# Reshaping an antibody Fv against a DUF2849 protein

The target is a DUF2849 domain-containing protein from Alphaproteobacteria.

Target sequence: MPNTAITANRLLDGFVIYLTAEGGWSEHLADAAVATTKERETELLAIAERVAKAGTVIGPYTFKVDAADGRAVPLGQRETLRTLGPSVRTDLGYQAATL

Starting Fv, with VH and VL each numbered sequentially: VH: QVQLPESGPRLVKPSETLSLTCSVSGESISAGIKLWTWIRQHPGKGLEWIGNIHYKGYIYYSPSLKTRLTISIDTSKNQFYLRLNSATAADTAVYYCARAGRIYSPGEEPVLVMAVWGQGTTVTVSS VL: DIVMTQSPLSLPVTPGEPASISCRSSQSLLDSFVGSLLDWYLQKPGQSPQLLIYLVSNRASGVPDRFSGSGSGTYFTLKISRVEAEDVGVYYCMQSLQFPYTFGQGTKVEIK

In silico complex, binder last:
């Protein structure tokens, strides 16, 4: 079973964000919580959906990762582009600088 | 115009490390949304994607080679590299480097596409 | 891994006639934002592969309009409306939905 992490967009600015193990959000994939079991994935997604109901993040979903060198690496092309490219604010290079 | 010549020894002995260099010209390896990619083609066979690297350190390796494979990048030389440890005859192939770059579809959504390829270099692993 | 299966593996053609190559994936290649992540490559004799079609149906720069792609989900087709001698080589489909990216076995097109 592949490992998973959770991503969403921040409502205020549309930035791509990742759920951390502490239950917060980070713009850096390196800080993402990685679920290695379905039980943990379900737990993390529930946290993310609760925050989405509070209206601070949009569209949380799980995505597959590989845990290379202790860092999450997305398996899917869409998630790779989200990690490497700018968010909905296309001039923001923060994602490329933190990878 | 971007070019990706591959170089390295053509003959590798079994159990030794297969090492190749892809030299990137015509653009900087240290910028943008690009995955610098290795692909191989066994004699008389099809294409096999091996792995890639982004200059910021994002790396993915094919699961079948992961335990023996290292892909690395040197931005100051504008090069990226393939190392495959413990070579066997099964690693005999033509090795290509390629650039998976961002292109926008007609609907304006980005995709990664391998539009630029090197000419390929043949590596033989034999005793 | 996503398995890509091409048919036929060998396709002898007469110049001026149409040709059709199919590609099937072991799972859907559909991405909800861009469509199906399926590309086609041509490897002419003695050359490295070159991109022909990306995202099922979009011709790469410089690719003649006699090449067209179609399909969705798990089944895809590359068509050449009138084969020319320069079209000989091995055609590969590839999925880029998720790592590892995987190619079909190739279809060798040759003049009969």
């Amino acid at each position: 079973m592949p490992n998973t992490a959770i991503t969403a967009n921040r409502l205020l600015d549309g930035f791509v964000i990742y759920l951390t193990a502490e239950g917060g959000w980070s713009e850096h994939l390196a800080d993402a919580a990685v679920a290695t079991t379905k039980e943990r994935e379900t737990e993390l997604l529930a946290i993310a959906e609760r925050v989405a109901k509070a209206g601070t993040v949009i569209g949380p979903y799980t995505f597959k990762v590989d845990a290379a060198d202790g860092r999450a690496v997305p398996l899917g092309q869409r998630e790779t582009l989200r990690t490497l490219g700018p968010s909905v604010r296309t001039d923001l290079g923060y994602q490329a600088a933190t990878l | 115009q971007v070019q990706l010549p591959e170089s390295g020894p053509r003959l590798v002995k079994p159990s030794e490390t297969l090492s190749l260099t892809c030299s990137v010209s015509g653009e900087s390896i240290s910028a943008g949304i690009k995955l610098w990619t290795w692909i191989r083609q066994h004699p008389g066979k099809g294409l096999e994607w091996i792995g890639n690297i982004h200059y910021k350190g994002y790396i993915y390796y094919s699961p079948s080679l992961k335990t023996r494979l290292t892909i690395s990048i040197d931005t100051s030389k504008n090069q990226f590299y393939l190392r495959l440890n413990s070579a066997t005859a099964a690693d005999t192939a033509v090795y290509y480097c390629a650039r998976a770059g961002r292109i926008y579809s007609p609907g304006e959504e980005p995709v990664l596409v391998m539009a630029v390829w090197g000419q390929g270099t043949t590596v033989t692993v034999s005793s | 891994d996503i398995v890509m299966t091409q048919s036929p593996l060998s396709l002898p053609v007469t110049p001026g006639e149409p040709a059709s190559i199919s590609c099937r994936s072991s799972q859907s290649l559909l991405d909800s934002f861009v469509g199906s992540l399926l590309d086609w490559y041509l490897q002419k004799p003695g050359q490295s592969p070159q991109l022909l079609i990306y995202l099922v149906s979009n011709r790469a720069s410089g690719v003649p309009d006699r090449f067209s792609g179609s399909g969705s989900g798990t089944y895809f087709t590359l068509k050449i409306s009138r084969v020319e001698a320069e079209d000989v080589g091995v055609y590969y489909c590839m999925q880029s939905l998720q790592f590892p990216y995987t190619f079909g076995q190739g279809t060798k097109v040759e003049i009969k």

Every structure and outcome here is a computer prediction, and none comes from a lab measurement.

## Around target V73, L75 and L84

The first mutant pairs VH Y58R with VL Q98K. In the starting design, Y58 rests against target V73, while Q98 only grazes target L75, G76 and Q77.

Computed binding goes down sharply, and the complex cannot be placed with confidence. Both swaps put a positive charge beside nonpolar target residues, which may be costly, but their effects cannot be separated.

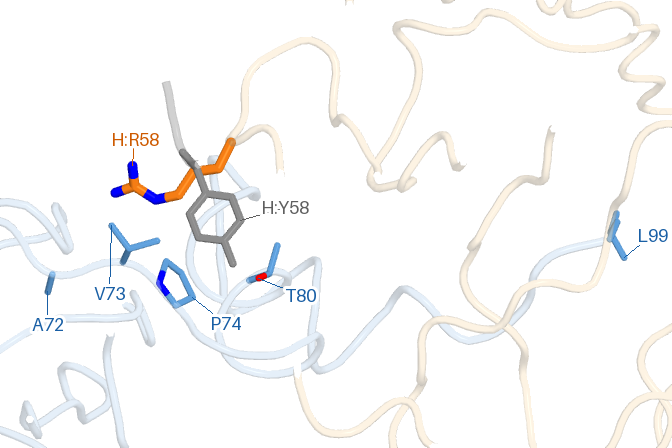
VH Y58R near target V73, P74 and T80, with the old side chain in gray, the new one in orange and target residues in blue. Dashes in these pictures mark polar contacts in a single prediction; the text follows the consensus of the predictions, so the two can differ.

Next comes VL F99P. This CDR-L3 phenylalanine leans on target L75, and the two residues also share a backbone hydrogen bond.

The result is a large drop in computed binding, with no reliable pose. Proline has no amide hydrogen to donate and restricts the shape of a loop, so it probably disrupts the backbone pairing.

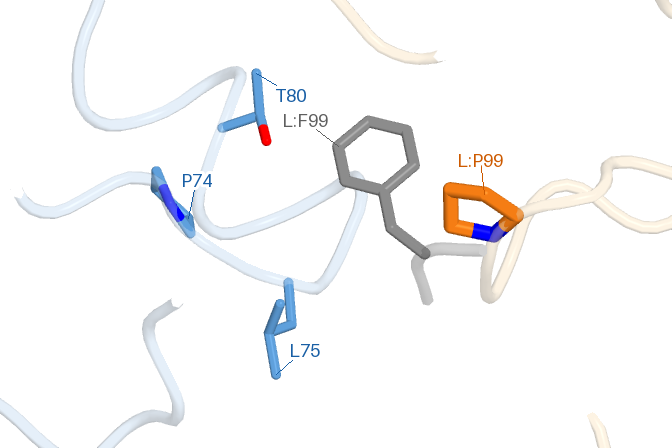
VL F99P beside target P74, L75 and T80.

Another mutant combines VH I33P with VL D31N. I33, in CDR-H1, sits against target L84 and G85, and D31, in CDR-L1, just brushes target R78.

Computed binding goes far down, leaving no dependable structure to inspect. Proline could distort CDR-H1, and asparagine removes a negative charge near an arginine. Either change, or both, might be responsible.

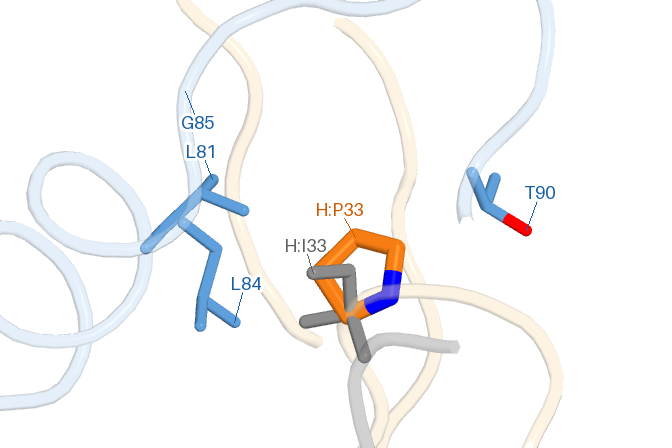
VH I33P with target L81, L84 and G85.

## The light chain at target Q77

VL L97G removes the side chain from a CDR-L3 residue whose backbone is hydrogen bonded to the backbone of target Q77.

Here computed binding goes down steeply, and no convincing pose emerges. Glycine can make the same bond in principle, but it is much more flexible. The leucine may help hold the loop in the shape that this bond requires.

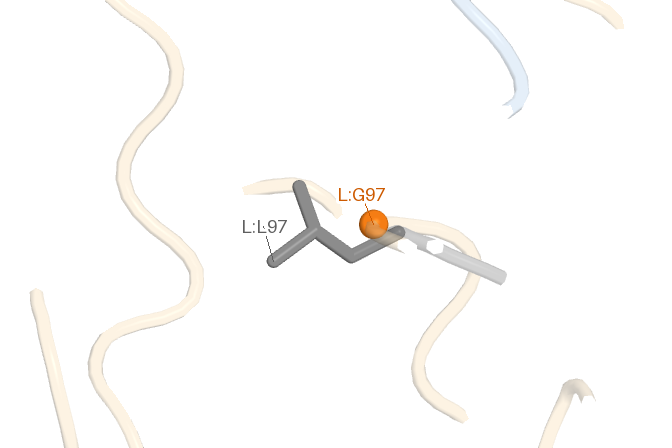
VL L97G, with no target residue near enough to be drawn.

One position earlier is VL S96H. The serine hydrogen bonds to target Q77 through both its backbone and its hydroxyl.

This swap brings a large fall in computed binding, and the placement of the Fv becomes uncertain. A histidine ring may simply be too big for the space next to Q77.

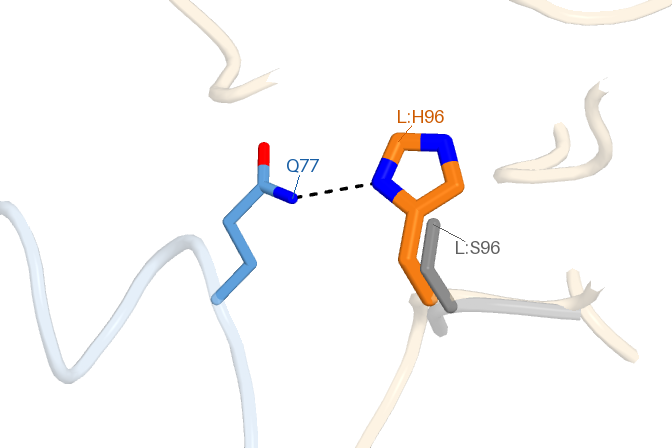
VL S96H next to target Q77.

VL L37Y changes a CDR-L1 leucine that also lies against target Q77.

Computed binding goes up, and this mutant becomes the parent sequence. Y37 keeps the contact with Q77, and VL Y101 gains a hydrogen bond to the same glutamine, although VH Y60 loses touch with target D66. The broad ring plausibly makes a better wall for the site, settling Q77 where Y101 can reach it.

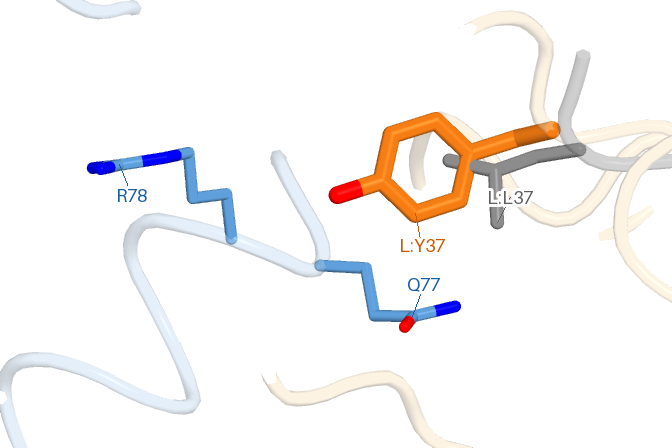
VL L37Y with target Q77 and R78.

## CDR-H2 and CDR-L3

VH K56E reverses a charge in CDR-H2. In the parent sequence, the lysine hydrogen bonds to the backbone of target A96 and touches target L99, at the end of the target chain.

Computed binding stays about level, so the swap is not kept. E56 only skims L99, and the hydrogen bond is gone. Contacts with this end of the target seem to contribute little.

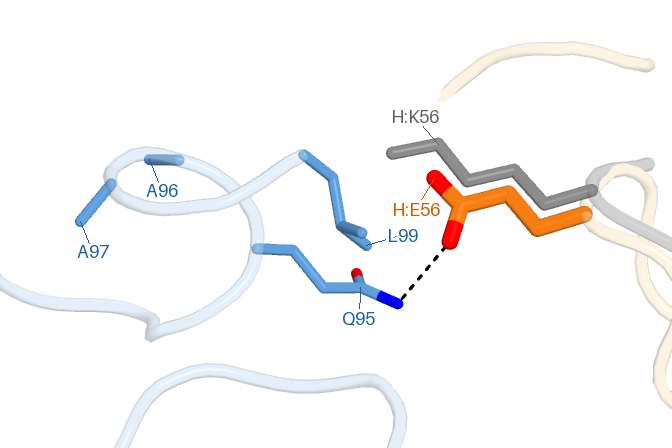
VH K56E near target A96, A97 and L99.

VL S96R returns to the serine whose backbone and side chain both bond to target Q77.

Computed binding goes down by a wide margin, with no trustworthy pose. Arginine is rich in hydrogen bond donors, yet it fares as poorly as histidine. Both are much larger than serine, which suggests that space is the limit here.

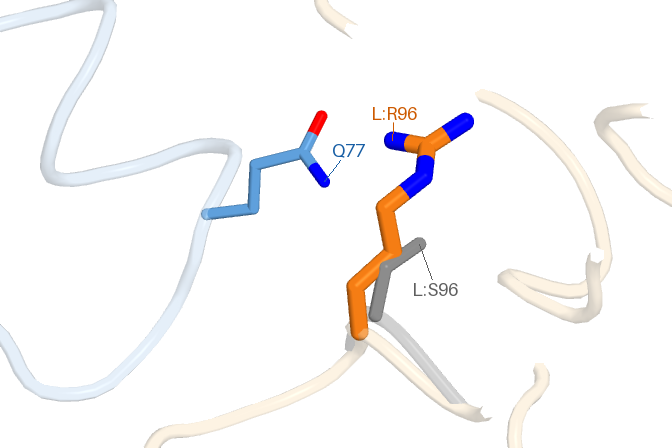
VL S96R, laid onto the parent sequence's pose, beside target Q77.

The next mutant carries VH Y60F and VL F99A. Y60 currently contacts target V73, and F99 makes its backbone hydrogen bond with target L75.

There is no real change in computed binding, and the parent sequence stands. F60 lies against target D66, V73 and L75, and A99 keeps the backbone bond, while VL Y101 loses its bond to target Q77. The swaps could be offsetting each other. Even so, the backbone pairing at VL 99 survives without a ring, which supports the idea that proline's problem is its backbone.

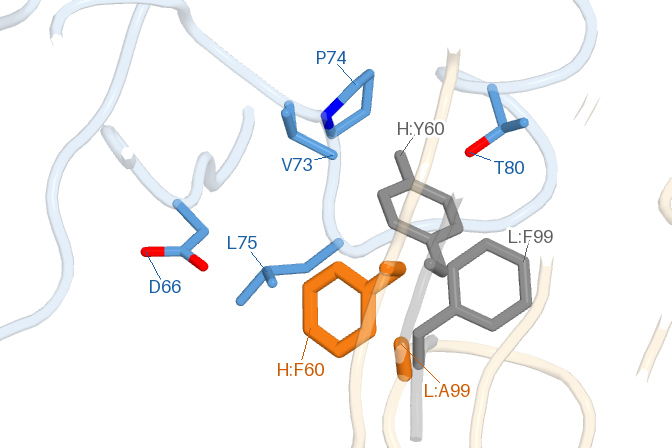
VH Y60F and VL F99A with target D66, V73, L75 and T80.

VH Y58S shrinks a tyrosine that now spans target V73, T80 and L84.

Computed binding holds roughly steady, and the swap is left behind. S58 hardly reaches T80, and VH R102 loses its contact with target L81. The contacts do not explain why so much packing can go at so little cost. The ring appears dispensable, so its removal is unlikely to account by itself for the drop with VH Y58R and VL Q98K.

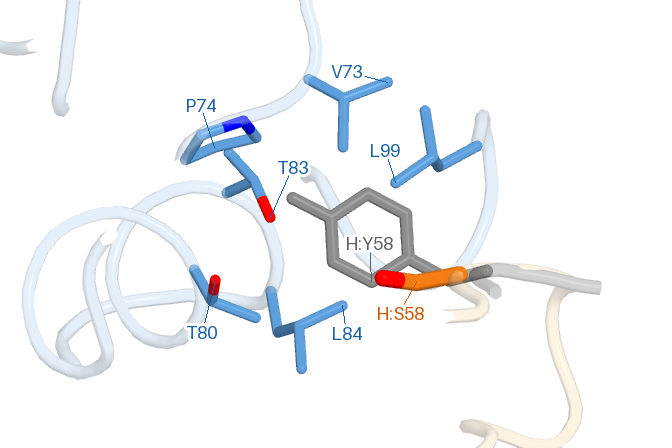
VH Y58S with target V73, T80 and L84.

VL F99W puts a larger aromatic residue at the position that pairs with the backbone of target L75.

With it, computed binding goes up, giving a new parent sequence that carries VL L37Y and F99W. W99 keeps the backbone bond, presses against target L75 and T80, and hydrogen bonds to T80. The indole offers both a wide surface and an NH donor, which likely suits a spot where a leucine lies beside a threonine. VL S96 loses its side-chain bond to target Q77 along the way, another hint that its small size matters more than its hydroxyl.

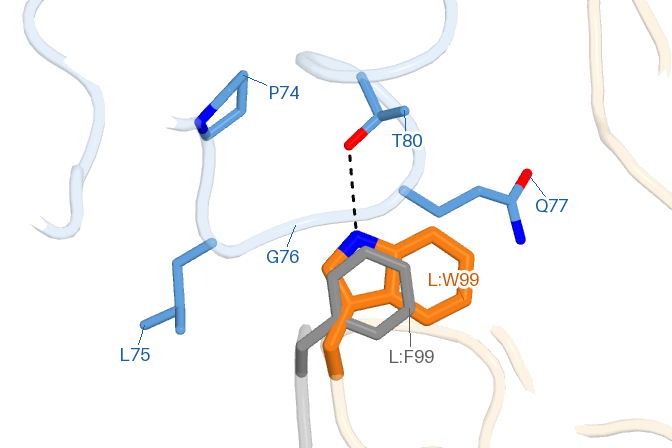
VL F99W among target L75, G76, Q77 and T80.

## The heavy-chain loops and the edges of the site

VH S30T and VH Y60K arrive together. S30 has no lasting contact with the target, whereas Y60 now rests on target V73 and T80 and hydrogen bonds to T80.

Computed binding goes down. T30 remains out of contact, and K60 trades the tyrosine's interactions for a hydrogen bond to the backbone of target P74. The Fv shifts, and VL W99 no longer packs against T80. Losing the ring at VH 60 is the likelier cause, though this pair cannot establish that.

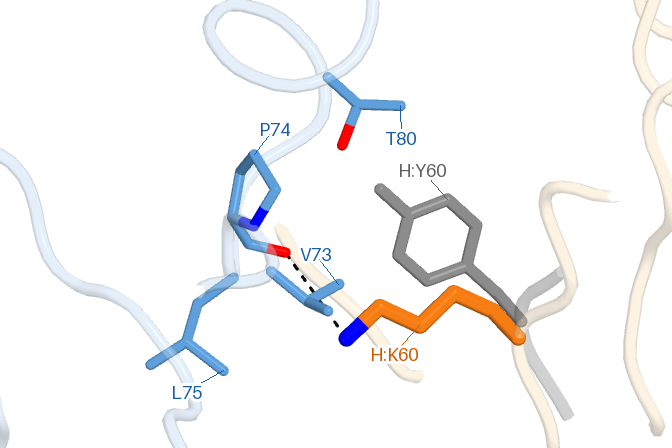
VH Y60K with target V73, P74, L75 and T80.

VH Y55F takes the hydroxyl off a CDR-H2 tyrosine that only brushes target L92.

The mutant leaves computed binding essentially unchanged and is not carried forward. F55 makes no consistent target contact, and VH R102 slips off target L81. Neither contact seems to bear much weight.

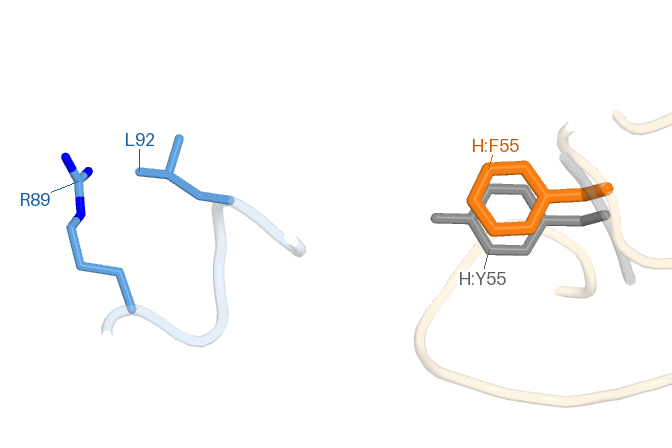
VH Y55F near target R89 and L92.

Another pair is VH Y104S, in CDR-H3, and VL S36N, in CDR-L1. Neither original residue is in steady contact with the target.

Computed binding goes up, and both swaps join the parent sequence. The new residues make no steady contact either, but the pose shifts, and VH Y60 gives up its hydrogen bond to target T80. These contacts do not account for the gain. An indirect effect on loop shape is possible, and neither swap can be credited alone.

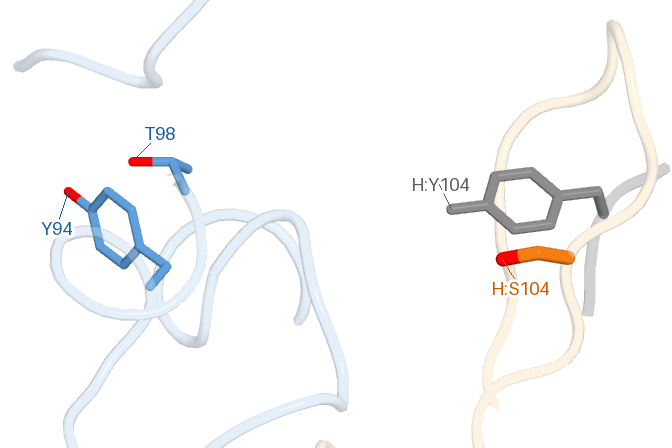
VH Y104S with target Y94 and T98.

VH K56E now appears in this updated background, where the lysine has no persistent target contact.

Once again computed binding barely moves, and the parent sequence keeps its lysine. E56 also stays clear of the target, while VH Y58 picks up a contact with target T80. The charge at VH 56 looks unimportant in both backgrounds.

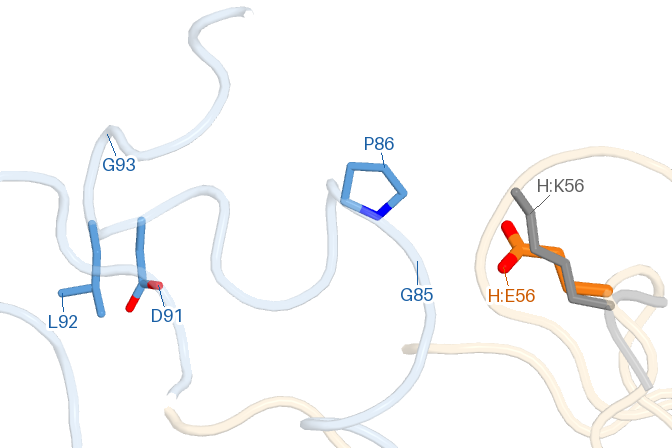
VH K56E with target G85, P86, D91 and L92.

## Around target L75 and P74

VL G35D and VL Q98E each add a negative charge. G35, in CDR-L1, has no regular target contact, and Q98 now lies against target L75.

Computed binding goes down a long way. E98 forms a salt bridge with target K64 in place of the L75 contact, D35 stays off the target, and VH K56 touches target L99 again. An exposed salt bridge may be a poor exchange for packing, or CDR-L1 may need the backbone freedom of glycine. The pair leaves both explanations open.

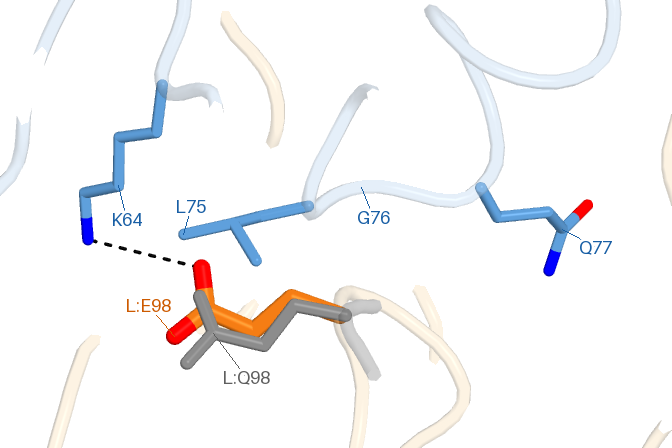
VL Q98E with target K64, L75, G76 and Q77.

VH K56T is combined with VL Q98V. The lysine makes no steady contact, and the glutamine sits against target L75.

Computed binding comes out about the same, so neither swap is adopted. T56 remains away from the target, and V98 covers target L75 and G76. In a shifted pose, VH Y58 reaches target T83, VH Y60 regains its bond to target T80, and VL W99 touches G76. These extra contacts bring no net gain, but an uncharged, nonpolar residue seems acceptable at VL 98.

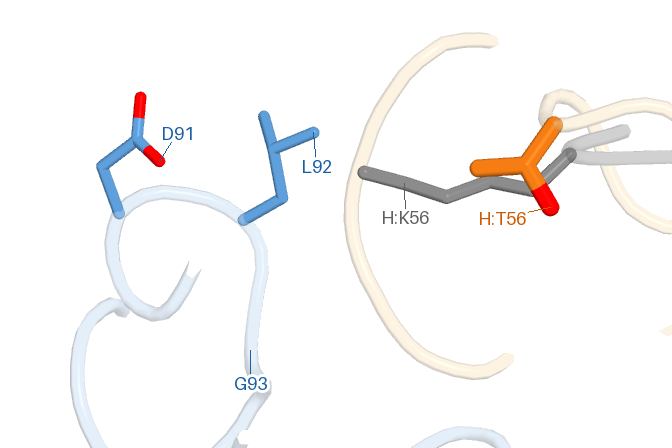
VH K56T near target D91, L92 and G93.

VH Y55F is paired with VH Y60K. Y55 has no stable contact in the parent sequence, while Y60 covers target V73 and L75.

For this mutant, computed binding goes down. F55 stays off the target, K60 again bonds to the backbone of target P74, and the pose moves. Y55F alone was neutral in an earlier background, and both mutants containing Y60K lose ground. That points to lysine as a poor substitute for a ring on this nonpolar patch.

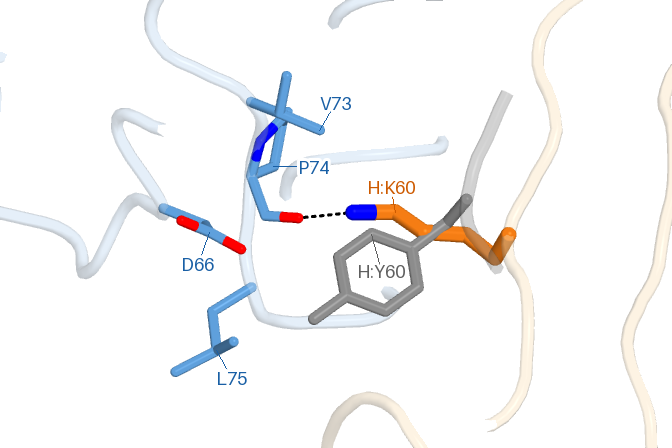
VH Y60K with target D66, V73, P74 and L75.

## The complex as a whole

The best design carries VH Y104S with VL S36N, L37Y and F99W. Its computed binding is far above that of the starting Fv, although the modelled interface is only moderately confident.

Final sequence: VH: QVQLPESGPRLVKPSETLSLTCSVSGESISAGIKLWTWIRQHPGKGLEWIGNIHYKGYIYYSPSLKTRLTISIDTSKNQFYLRLNSATAADTAVYYCARAGRISSPGEEPVLVMAVWGQGTTVTVSS VL: DIVMTQSPLSLPVTPGEPASISCRSSQSLLDSFVGNYLDWYLQKPGQSPQLLIYLVSNRASGVPDRFSGSGSGTYFTLKISRVEAEDVGVYYCMQSLQWPYTFGQGTKVEIK

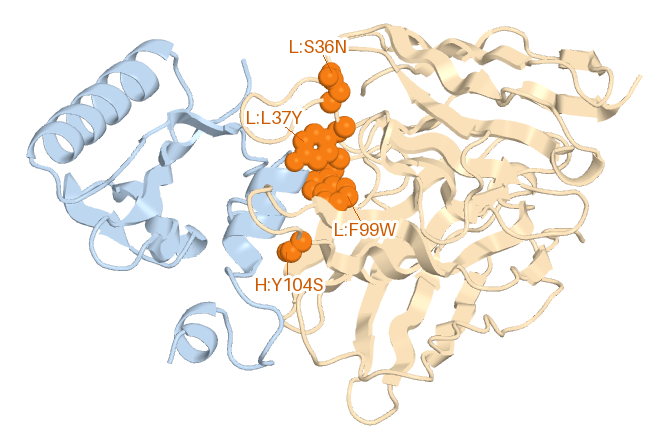
The whole final complex, with the target in pale blue, the Fv in pale orange and the side chains that differ from the start as orange spheres.

## What the target asks of a binder

The predictions favor an interface centered on target L75, Q77 and T80. VL S96, VL L97 and VH L112 use their backbones to hydrogen bond with Q77, while VL Y37 packs against it and VL Y101 adds a further bond. VL W99 pairs with the backbone of L75 and engages T80 with its indole. The preferred side chains are a small one at VL 96, the original leucine at VL 97, tyrosine at VL 37 and tryptophan at VL 99.

Around that core, the models favor an aromatic ring at VH 60 over target V73 and L75, and an uncharged residue at VL 98. The final design also has VH I33, H54 and Y58 on target L84, and VH P110 and L112 on target L81. Target R78 meets VL F33 and V34 and forms a salt bridge with VH E109. Most of those outer contacts are not tested individually. VH 55 and 56 tolerate the swaps tried, VH 58 accepts serine, and VH S104 with VL N36 is favored as a pair.

The predictions argue against bulk at VL 96, glycine at VL 97, proline at VL 99 and lysine at VH 60. Charges at VL 98, along with VH Y58R, VH I33P, VL D31N and VL G35D, also deserve caution, though each appears only in a double mutant.